Designing a nanobody against a bacterial GTPase

The binder covers a patch of helices and loops on a GTPase from Oxalicibacterium faecigallinarum, where nonpolar side chains lie among charged groups and exposed backbone. All structures and outcomes here come from computation, and none from experiment.

Target sequence: MIPTTLVTGSSSFHRDTAILSQLDPALHTAIILEGLSDGRDVFPSPDVSRIQLHRIAAGCMCCTGNLVMRVTLNRLLRSKPDRLFISVANDLHLAQLRDVLMAPPYDQYLNLTDDLRLP

Starting nanobody: EVQLVESGGGLVQPGGSLRLSCVGSGRLEDLVYVGWYRQAPGQEPEFLARIFNTGKIKYADSVKGRFTISRDLAKSTVYLQMDYLKPEDTAVYYCNALDYKTERHAWGQGTQVTVSS

Here is the predicted structure of the unmutated complex.
């Protein structure tokens, strides 16, 4: 089971830096980021080659039955990462996202940890 | 924009030690982290170590146990102590930081480390 942490609150920059501070270089880490890149790339170029990054457009993570999230997650799971972080731009639909992650088929692969909630 | 200057590189025999310094132009507390990378000719850049403004430290597995990152906040300086050096450690060593204010990376110009008998 893949430890999976939802990262919420603050700005995308602060959520990204929080993820960076939690990274274990020995692990294959996948990261799903909600929102556009604002030209402020937190993850240094050398590190990006060792991290599996996926970006989802703002608002697409929880809309329309979570289709974009499900497609992204299915692709990501093929590479069998050791760790997963999901950066969520808006917590209004966080419960719906948790329901998707805790339901079949993802409940076989993912183990939700405590959220990383930023002020 | 923060400026970073590395020093302390040079020629050392296998099994020897060096301490690299990275001096920042501003307060280290205003940076998300300061870290060290290296690049040998024809190779991809390699992450070595990073110290966050909180004091949390991360090391690459390839150097864990041999390299130690530390800092002196009063001197705005981050150190990389390198022990038990091997010829494979020969590279240009770069200091890097992520600046809270600009939200961008800063890189030093690099310092050469050569491990040879």
């Amino acid at each position: 089971m893949i430890p999976t942490t939802l990262v919420t609150g603050s700005s995308s920059f602060h959520r990204d830096t929080a993820i960076l501070s939690q990274l274990d270089p020995a692990l294959h880490t996948a990261i799903i980021l909600e929102g556009l890149s604002d030209g402020r790339d937190v993850f240094p170029s050398p590190d990006v080659s060792r991290i599996q990054l996926h970006r989802i457009a703002a608002g697409c993570m929880c809309c329309t039955g979570n289709l974009v999230m499900r497609v992204t997650l299915n692709r990501l799971l093929r590479s069998k990462p050791d760790r997963l972080f999901i950066s969520v731009a808006n917590d209004l639909h966080l419960a719906q996202l948790r329901d998707v992650l805790m339901a079949p088929p993802y409940d076989q692969y993912l183990n939700l940890t405590d959220d990383l909630r930023l002020p | 924009e923060v400026q970073l200057v590395e020093s302390g590189g040079g020629l050392v025999q296998p099994g020897g030690s060096l301490r690299l310094s990275c001096v920042g132009s501003g307060r280290l507390e205003d940076l998300v982290y300061v870290g060290w990378y290296r690049q040998a000719p024809g190779q991809e850049p390699e992450f070595l170590a990073r110290i966050f403004n909180t004091g949390k430290i991360k090391y690459a597995d390839s150097v864990k146990g041999r390299f130690t990152i530390s800092r002196d906040l009063a001197k705005s300086t981050v150190y990389l102590q390198m022990d038990y050096l091997k010829p494979e450690d020969t590279a240009v060593y770069y200091c890097n930081a992520l600046d809270y204010k600009t939200e961008r990376h800063a890189w030093g110009q690099g310092t050469q480390v050569t491990v040879s008998s």

Numbering runs sequentially along each chain, and residues belong to the nanobody unless marked as the target's. Each design is built on and compared with the best so far, called the working design.

Problem: Is Tyr33Arg, in CDR1, predicted to sacrifice binding strength?

Solution: Yes, heavily. Tyr33 packs against target Leu20, but the variant has no reliable pose from which to read contacts. A charge probably suits this nonpolar neighbor poorly.

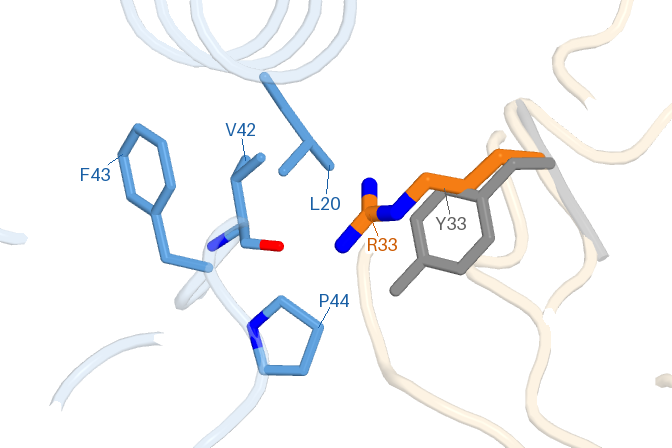
Tyr33Arg overlaid on the earlier pose near target Leu20 and Pro44, with the old side chain gray, the new orange and the target blue. Each close-up shows one of several predicted models, with close polar atoms joined by dashes; the description keeps to bonds found in a majority of the models.

Problem: Is Lys58Val with Tyr100Glu and Glu103Gln predicted to bind better, worse or the same?

Solution: Better, and this becomes the working design. In CDR2, position 58 trades a hydrogen bond to target Leu23's backbone for nonpolar packing on target Pro25. In CDR3, Glu100 only grazes target Phe13 and His14, where tyrosine packed on Phe13. Gln103 keeps target Phe13 but loses Arg40. No substitution can be credited alone.

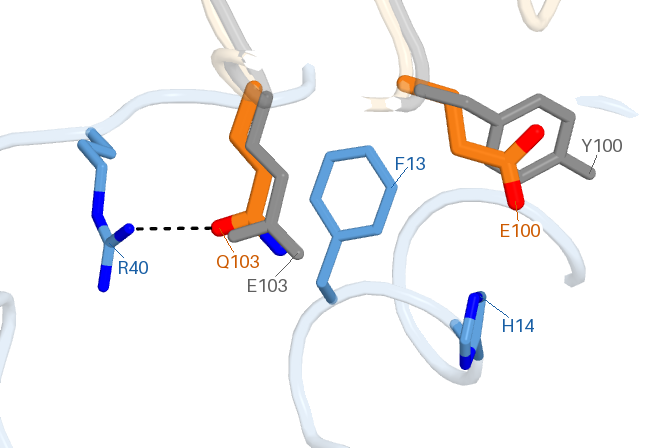
Glu103Gln and Tyr100Glu with target Phe13, His14 and Arg40.

Problem: Are Val58Lys and Glu100Arg likely to make the binder stickier?

Solution: No, likely far less sticky. Val58 rests on target Pro25 and Glu100 skims target Phe13 and His14; the variant's placement is uncertain. The starting design accommodates Lys58, so suspicion leans toward the charge reversal at 100.

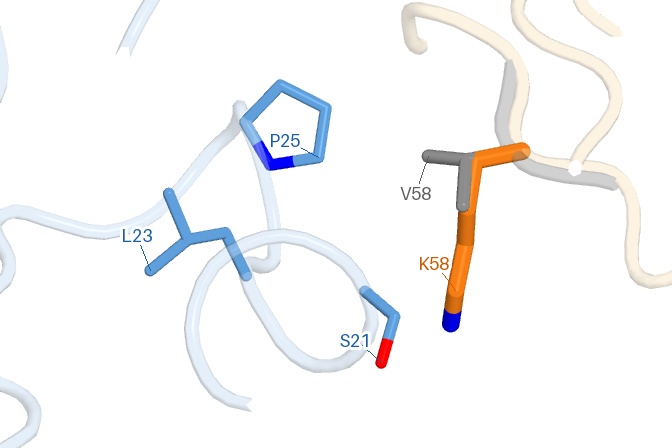
Val58Lys overlaid on the earlier pose near target Leu23 and Pro25.

Problem: Does Val32Ile with Arg50Lys lose or gain predicted affinity?

Solution: It loses a great deal, and no dependable pose emerges. Val32 in CDR1 sits against target Phe13 and Thr17, while Arg50 in CDR2 forms a salt bridge with target Asp47. Isoleucine may crowd the helix, or lysine may miss arginine's reach.

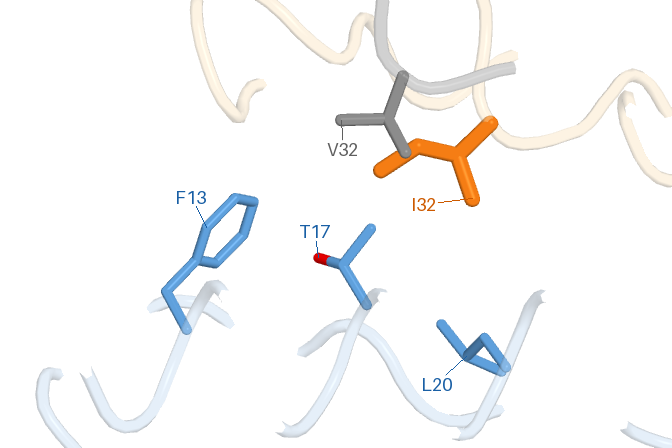
Val32Ile with target Phe13, Thr17 and Leu20.

Problem: Are Tyr33Phe, Phe52Leu and Val58Pro together neutral for predicted binding?

Solution: No, they are very detrimental. The original residues cover target Leu20, Ser21 and Pro25, and the variant cannot be placed confidently. Losing the ring at 52 or constraining the backbone at 58 could be responsible.

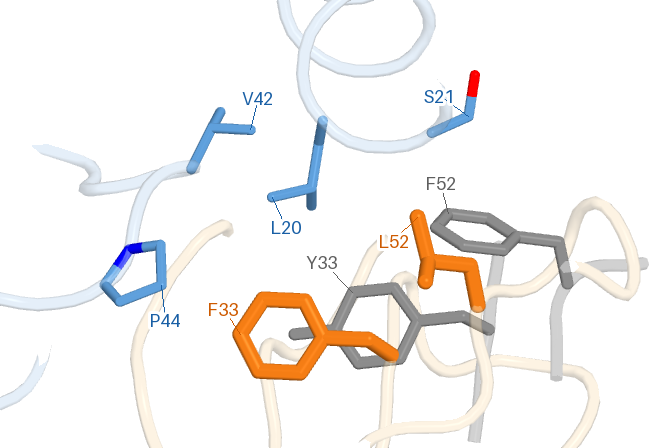
Tyr33Phe and Phe52Leu with target Leu20, Ser21 and Pro44.

Problem: Does Tyr33Asn sacrifice modelled binding strength?

Solution: Yes, severely, leaving no trustworthy pose. Small, polar asparagine presumably cannot cover target Leu20 as tyrosine does. With the arginine result, this suggests position 33 needs a broad nonpolar face.

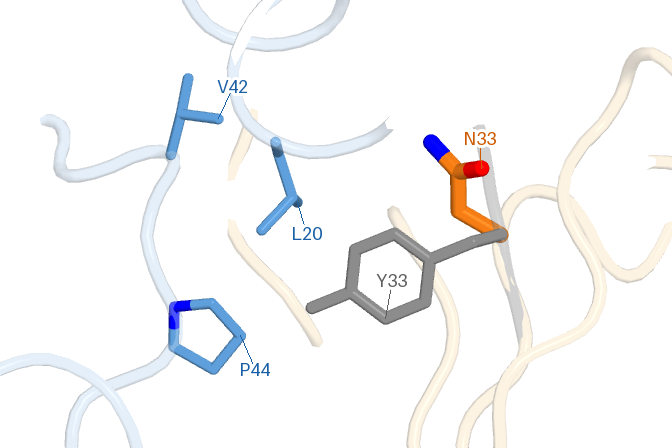
Tyr33Asn overlaid on the earlier pose near target Leu20 and Pro44.

Problem: Is Phe52Met with Lys56Ile and His105Phe expected to bind better, worse or the same?

Solution: Far worse, with the pose in doubt. Phe52 packs on target Leu20 and Ser21. Lys56 in CDR2 hydrogen-bonds to target Ser21's backbone, and His105 in CDR3 to that of target Asp41 and Val42. Their nonpolar replacements cannot make such side-chain bonds, which may explain the loss.

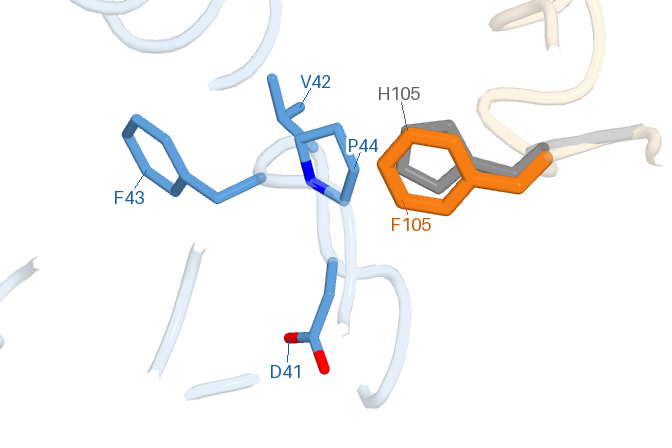
His105Phe overlaid on the earlier pose near target Asp41 through Pro44.

Problem: Is Val32Trp likely to make the binder stickier?

Solution: No, likely much less sticky, and no convincing complex results. Valine already meets target Phe13 and Thr17, so tryptophan probably lacks room against that helix.

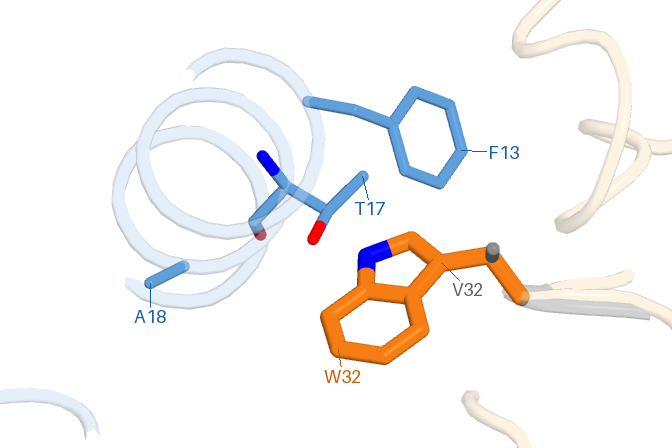
Val32Trp overlaid on the earlier pose near target Phe13, Thr17 and Ala18.

Problem: Does Val32Ile with Phe52Tyr lose or gain computed affinity?

Solution: It loses substantially, and the pose becomes unreliable. Each substitution slightly enlarges a residue already touching the target helix, at Phe13 and Thr17 or at Leu20 and Ser21. The fit may be tight, though either could be the cause.

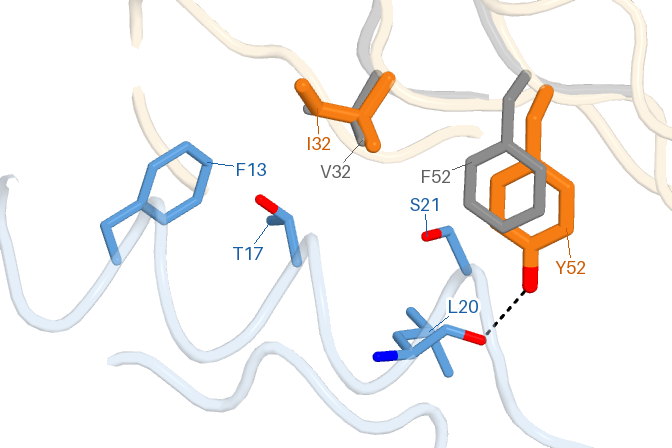
Phe52Tyr and Val32Ile with target Phe13, Thr17, Leu20 and Ser21.

Problem: Are Tyr33Phe, Glu100Arg and His105Met together a neutral change in the prediction?

Solution: No, they are strongly detrimental, with no credible pose. Tyr33 touches target Leu20, and Glu100 lies at the interface's edge. Methionine cannot replace His105's bonds to the target backbone, and Arg100 recurs from another losing design, so both are suspects.

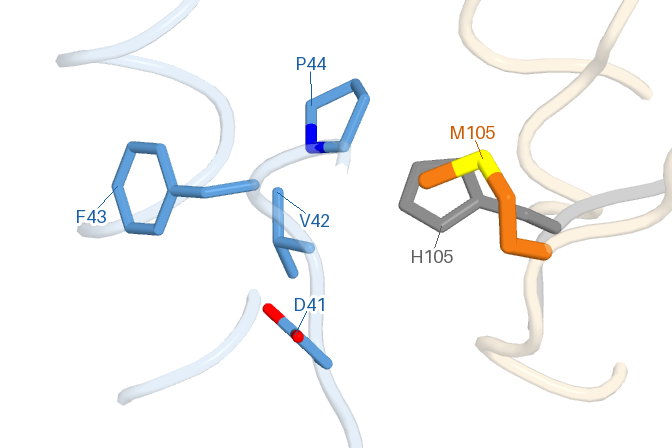
His105Met with target Asp41 through Pro44.

Problem: Are Arg50Gly and Asn96Phe expected to sacrifice binding strength?

Solution: Yes, greatly, and the binder's position is unresolved. Glycine removes the side chain that pairs with target Asp47. Phenylalanine may also crowd target Pro44, which Asn96 in CDR3 only brushes.

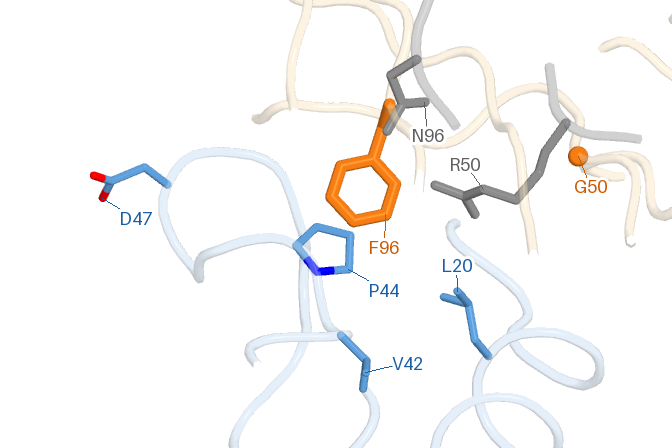
Arg50Gly and Asn96Phe with target Leu20, Pro44 and Asp47.

Problem: Is Arg50Asn predicted to bind better, worse or the same?

Solution: Much worse, without a secure pose. This substitution isolates position 50: short, neutral asparagine cannot form the salt bridge to target Asp47. Since the lysine variant also loses, arginine's shape may matter alongside its charge.

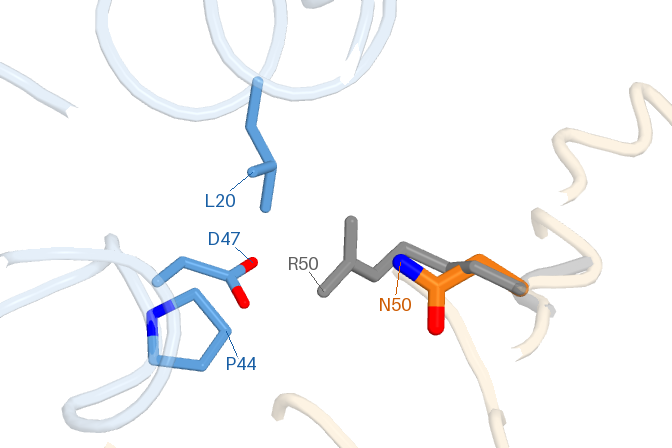
Arg50Asn overlaid on the earlier pose near target Leu20 and Asp47.

Problem: Are Leu98Tyr and Glu100Asp likely to make the binder stickier?

Solution: No, likely far less sticky, and the modelled placement is doubtful. Leu98 in CDR3 contacts target Phe13 and Val42, where tyrosine may be too bulky. Shortening the peripheral Glu100 seems milder but is not tested separately.

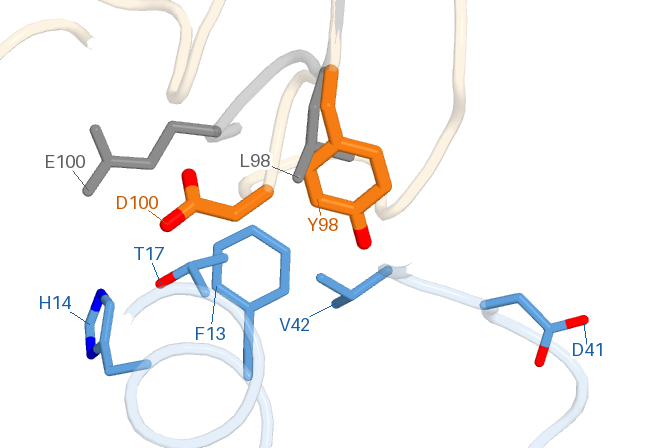
Leu98Tyr and Glu100Asp overlaid on the earlier pose near target Phe13, His14 and Val42.

Problem: Does Phe52Asn with Lys56Gln and Gln103Trp lose or gain predicted affinity?

Solution: It loses heavily, and no pose is dependable. The substitutions remove the ring on target Leu20, shorten the hydrogen-bond donor at target Ser21 and add bulk beside target Phe13. Any could contribute.

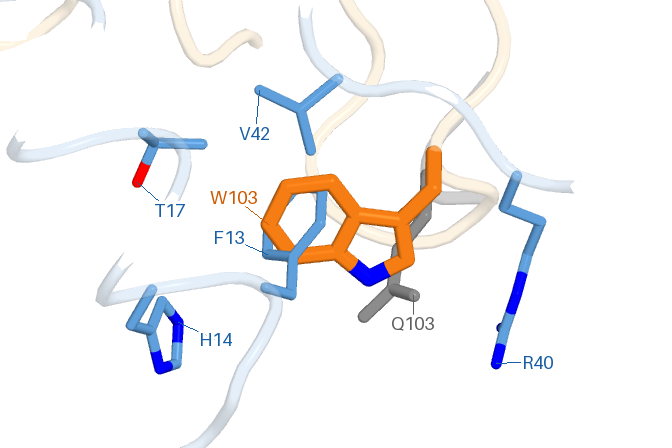
Gln103Trp overlaid on the earlier pose near target Phe13 and Arg40.

Problem: Is Tyr33Phe with His105Gln neutral for modelled binding?

Solution: No, it is beneficial and becomes the working design. Phe33 keeps target Leu20 and adds Pro44. Gln105 bonds to the backbone of target Asp41 and Phe43 instead of Asp41 and Val42, and retains Pro44 while shedding packing on Val42 and Phe43. The pair shares the credit, and the earlier losses involving Phe33 probably stem from its companions.

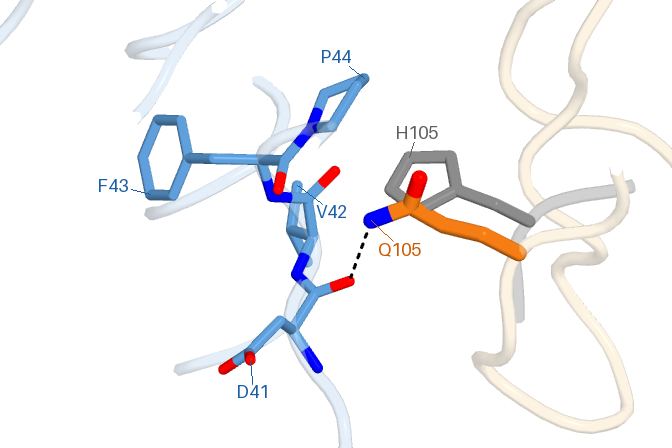
His105Gln with target Asp41 through Pro44.

Problem: Do Phe33Leu and Leu98Asn sacrifice computed binding strength?

Solution: Yes, by a wide margin, leaving the pose uncertain. Phe33 spans target Leu20 and Pro44, and Leu98 spans target Phe13 and Val42. A smaller residue at one site and a polar one at the other probably weaken this nonpolar core.

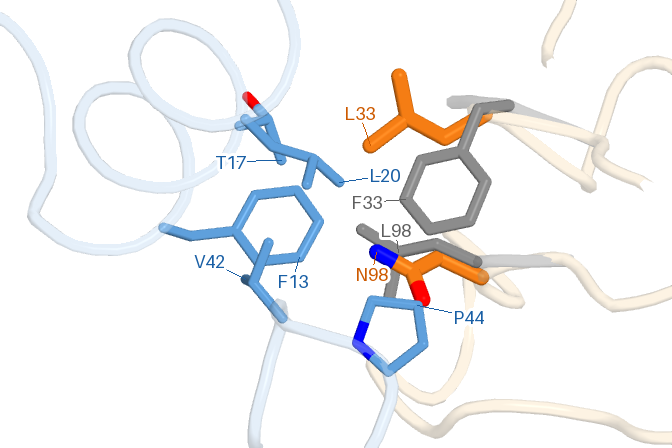
Leu98Asn and Phe33Leu overlaid on the earlier pose near target Phe13, Leu20, Val42 and Pro44.

Problem: Is Phe52Leu with Lys56Tyr and Gln105Ile expected to bind better, worse or the same?

Solution: Far worse, with no reliable placement. Isoleucine cannot supply Gln105's bonds to target Asp41 and Phe43, and the contacts of Phe52 and Lys56 around target Ser21 are also at risk. Their separate effects are unknown.

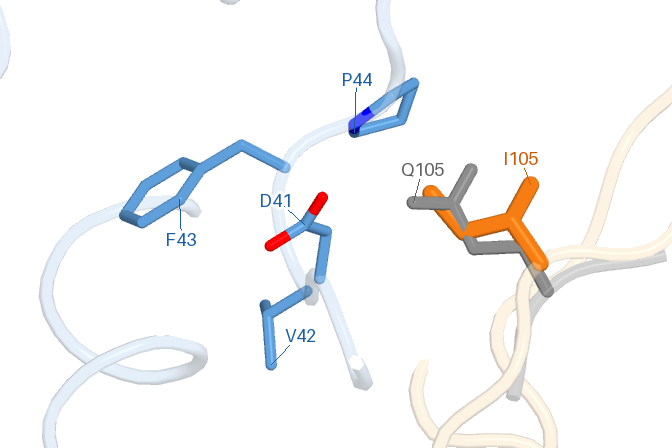
Gln105Ile overlaid on the earlier pose near target Asp41 through Pro44.

Problem: Is Asp99Asn, in CDR3, likely to make the binder stickier?

Solution: Yes, likely stickier, and it is kept. The substitution removes a negative charge, but both residues only graze target Phe13, so their contacts do not explain the gain.

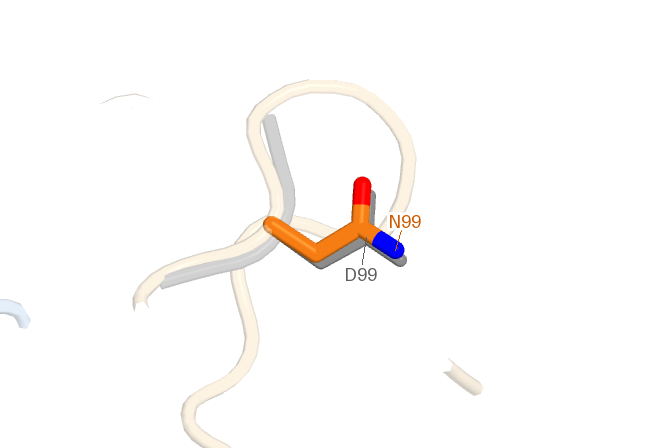
Asp99Asn, with no target residue close enough to be drawn.

This design is the overall best, predicted to bind far better than the start, with a confidently modelled interface. It carries Tyr33Phe, Lys58Val, Asp99Asn, Tyr100Glu, Glu103Gln and His105Gln.

Final nanobody: EVQLVESGGGLVQPGGSLRLSCVGSGRLEDLVFVGWYRQAPGQEPEFLARIFNTGKIVYADSVKGRFTISRDLAKSTVYLQMDYLKPEDTAVYYCNALNEKTQRQAWGQGTQVTVSS

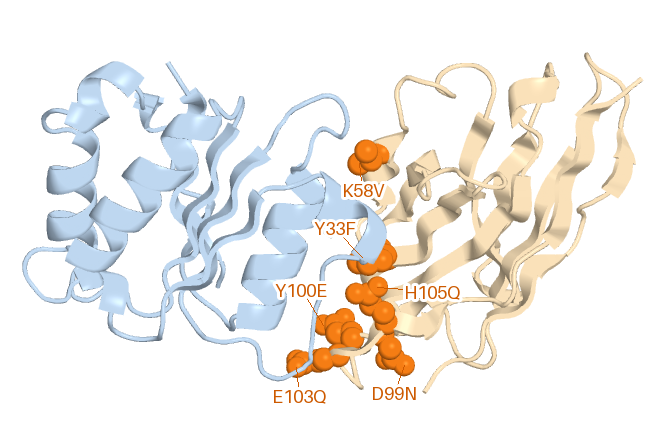
The whole final complex, with the target pale blue, the binder pale orange and changed side chains as orange spheres.

The predictions favor close-fitting nonpolar side chains at the center: Val32 and Leu98 on target Phe13, Phe33 and Phe52 on target Leu20, and Val58 on target Pro25. The untested framework residues Tyr37, Pro45, Phe47 and Trp107 cover the target's prolines. Polar partners complete the interface: Arg50 and Tyr37 for target Asp47, Gln103 for target Arg40, and the donors Lys56 and Gln105 for exposed target backbone. Neutral asparagine is preferred to aspartate at 99.

The predictions argue against a large residue at 32, arginine or asparagine at 33, and replacing Arg50. Less directly, since these substitutions only appear in combinations, they discourage changing Phe52, Lys56 or Leu98, putting arginine at 100, and making position 105 nonpolar.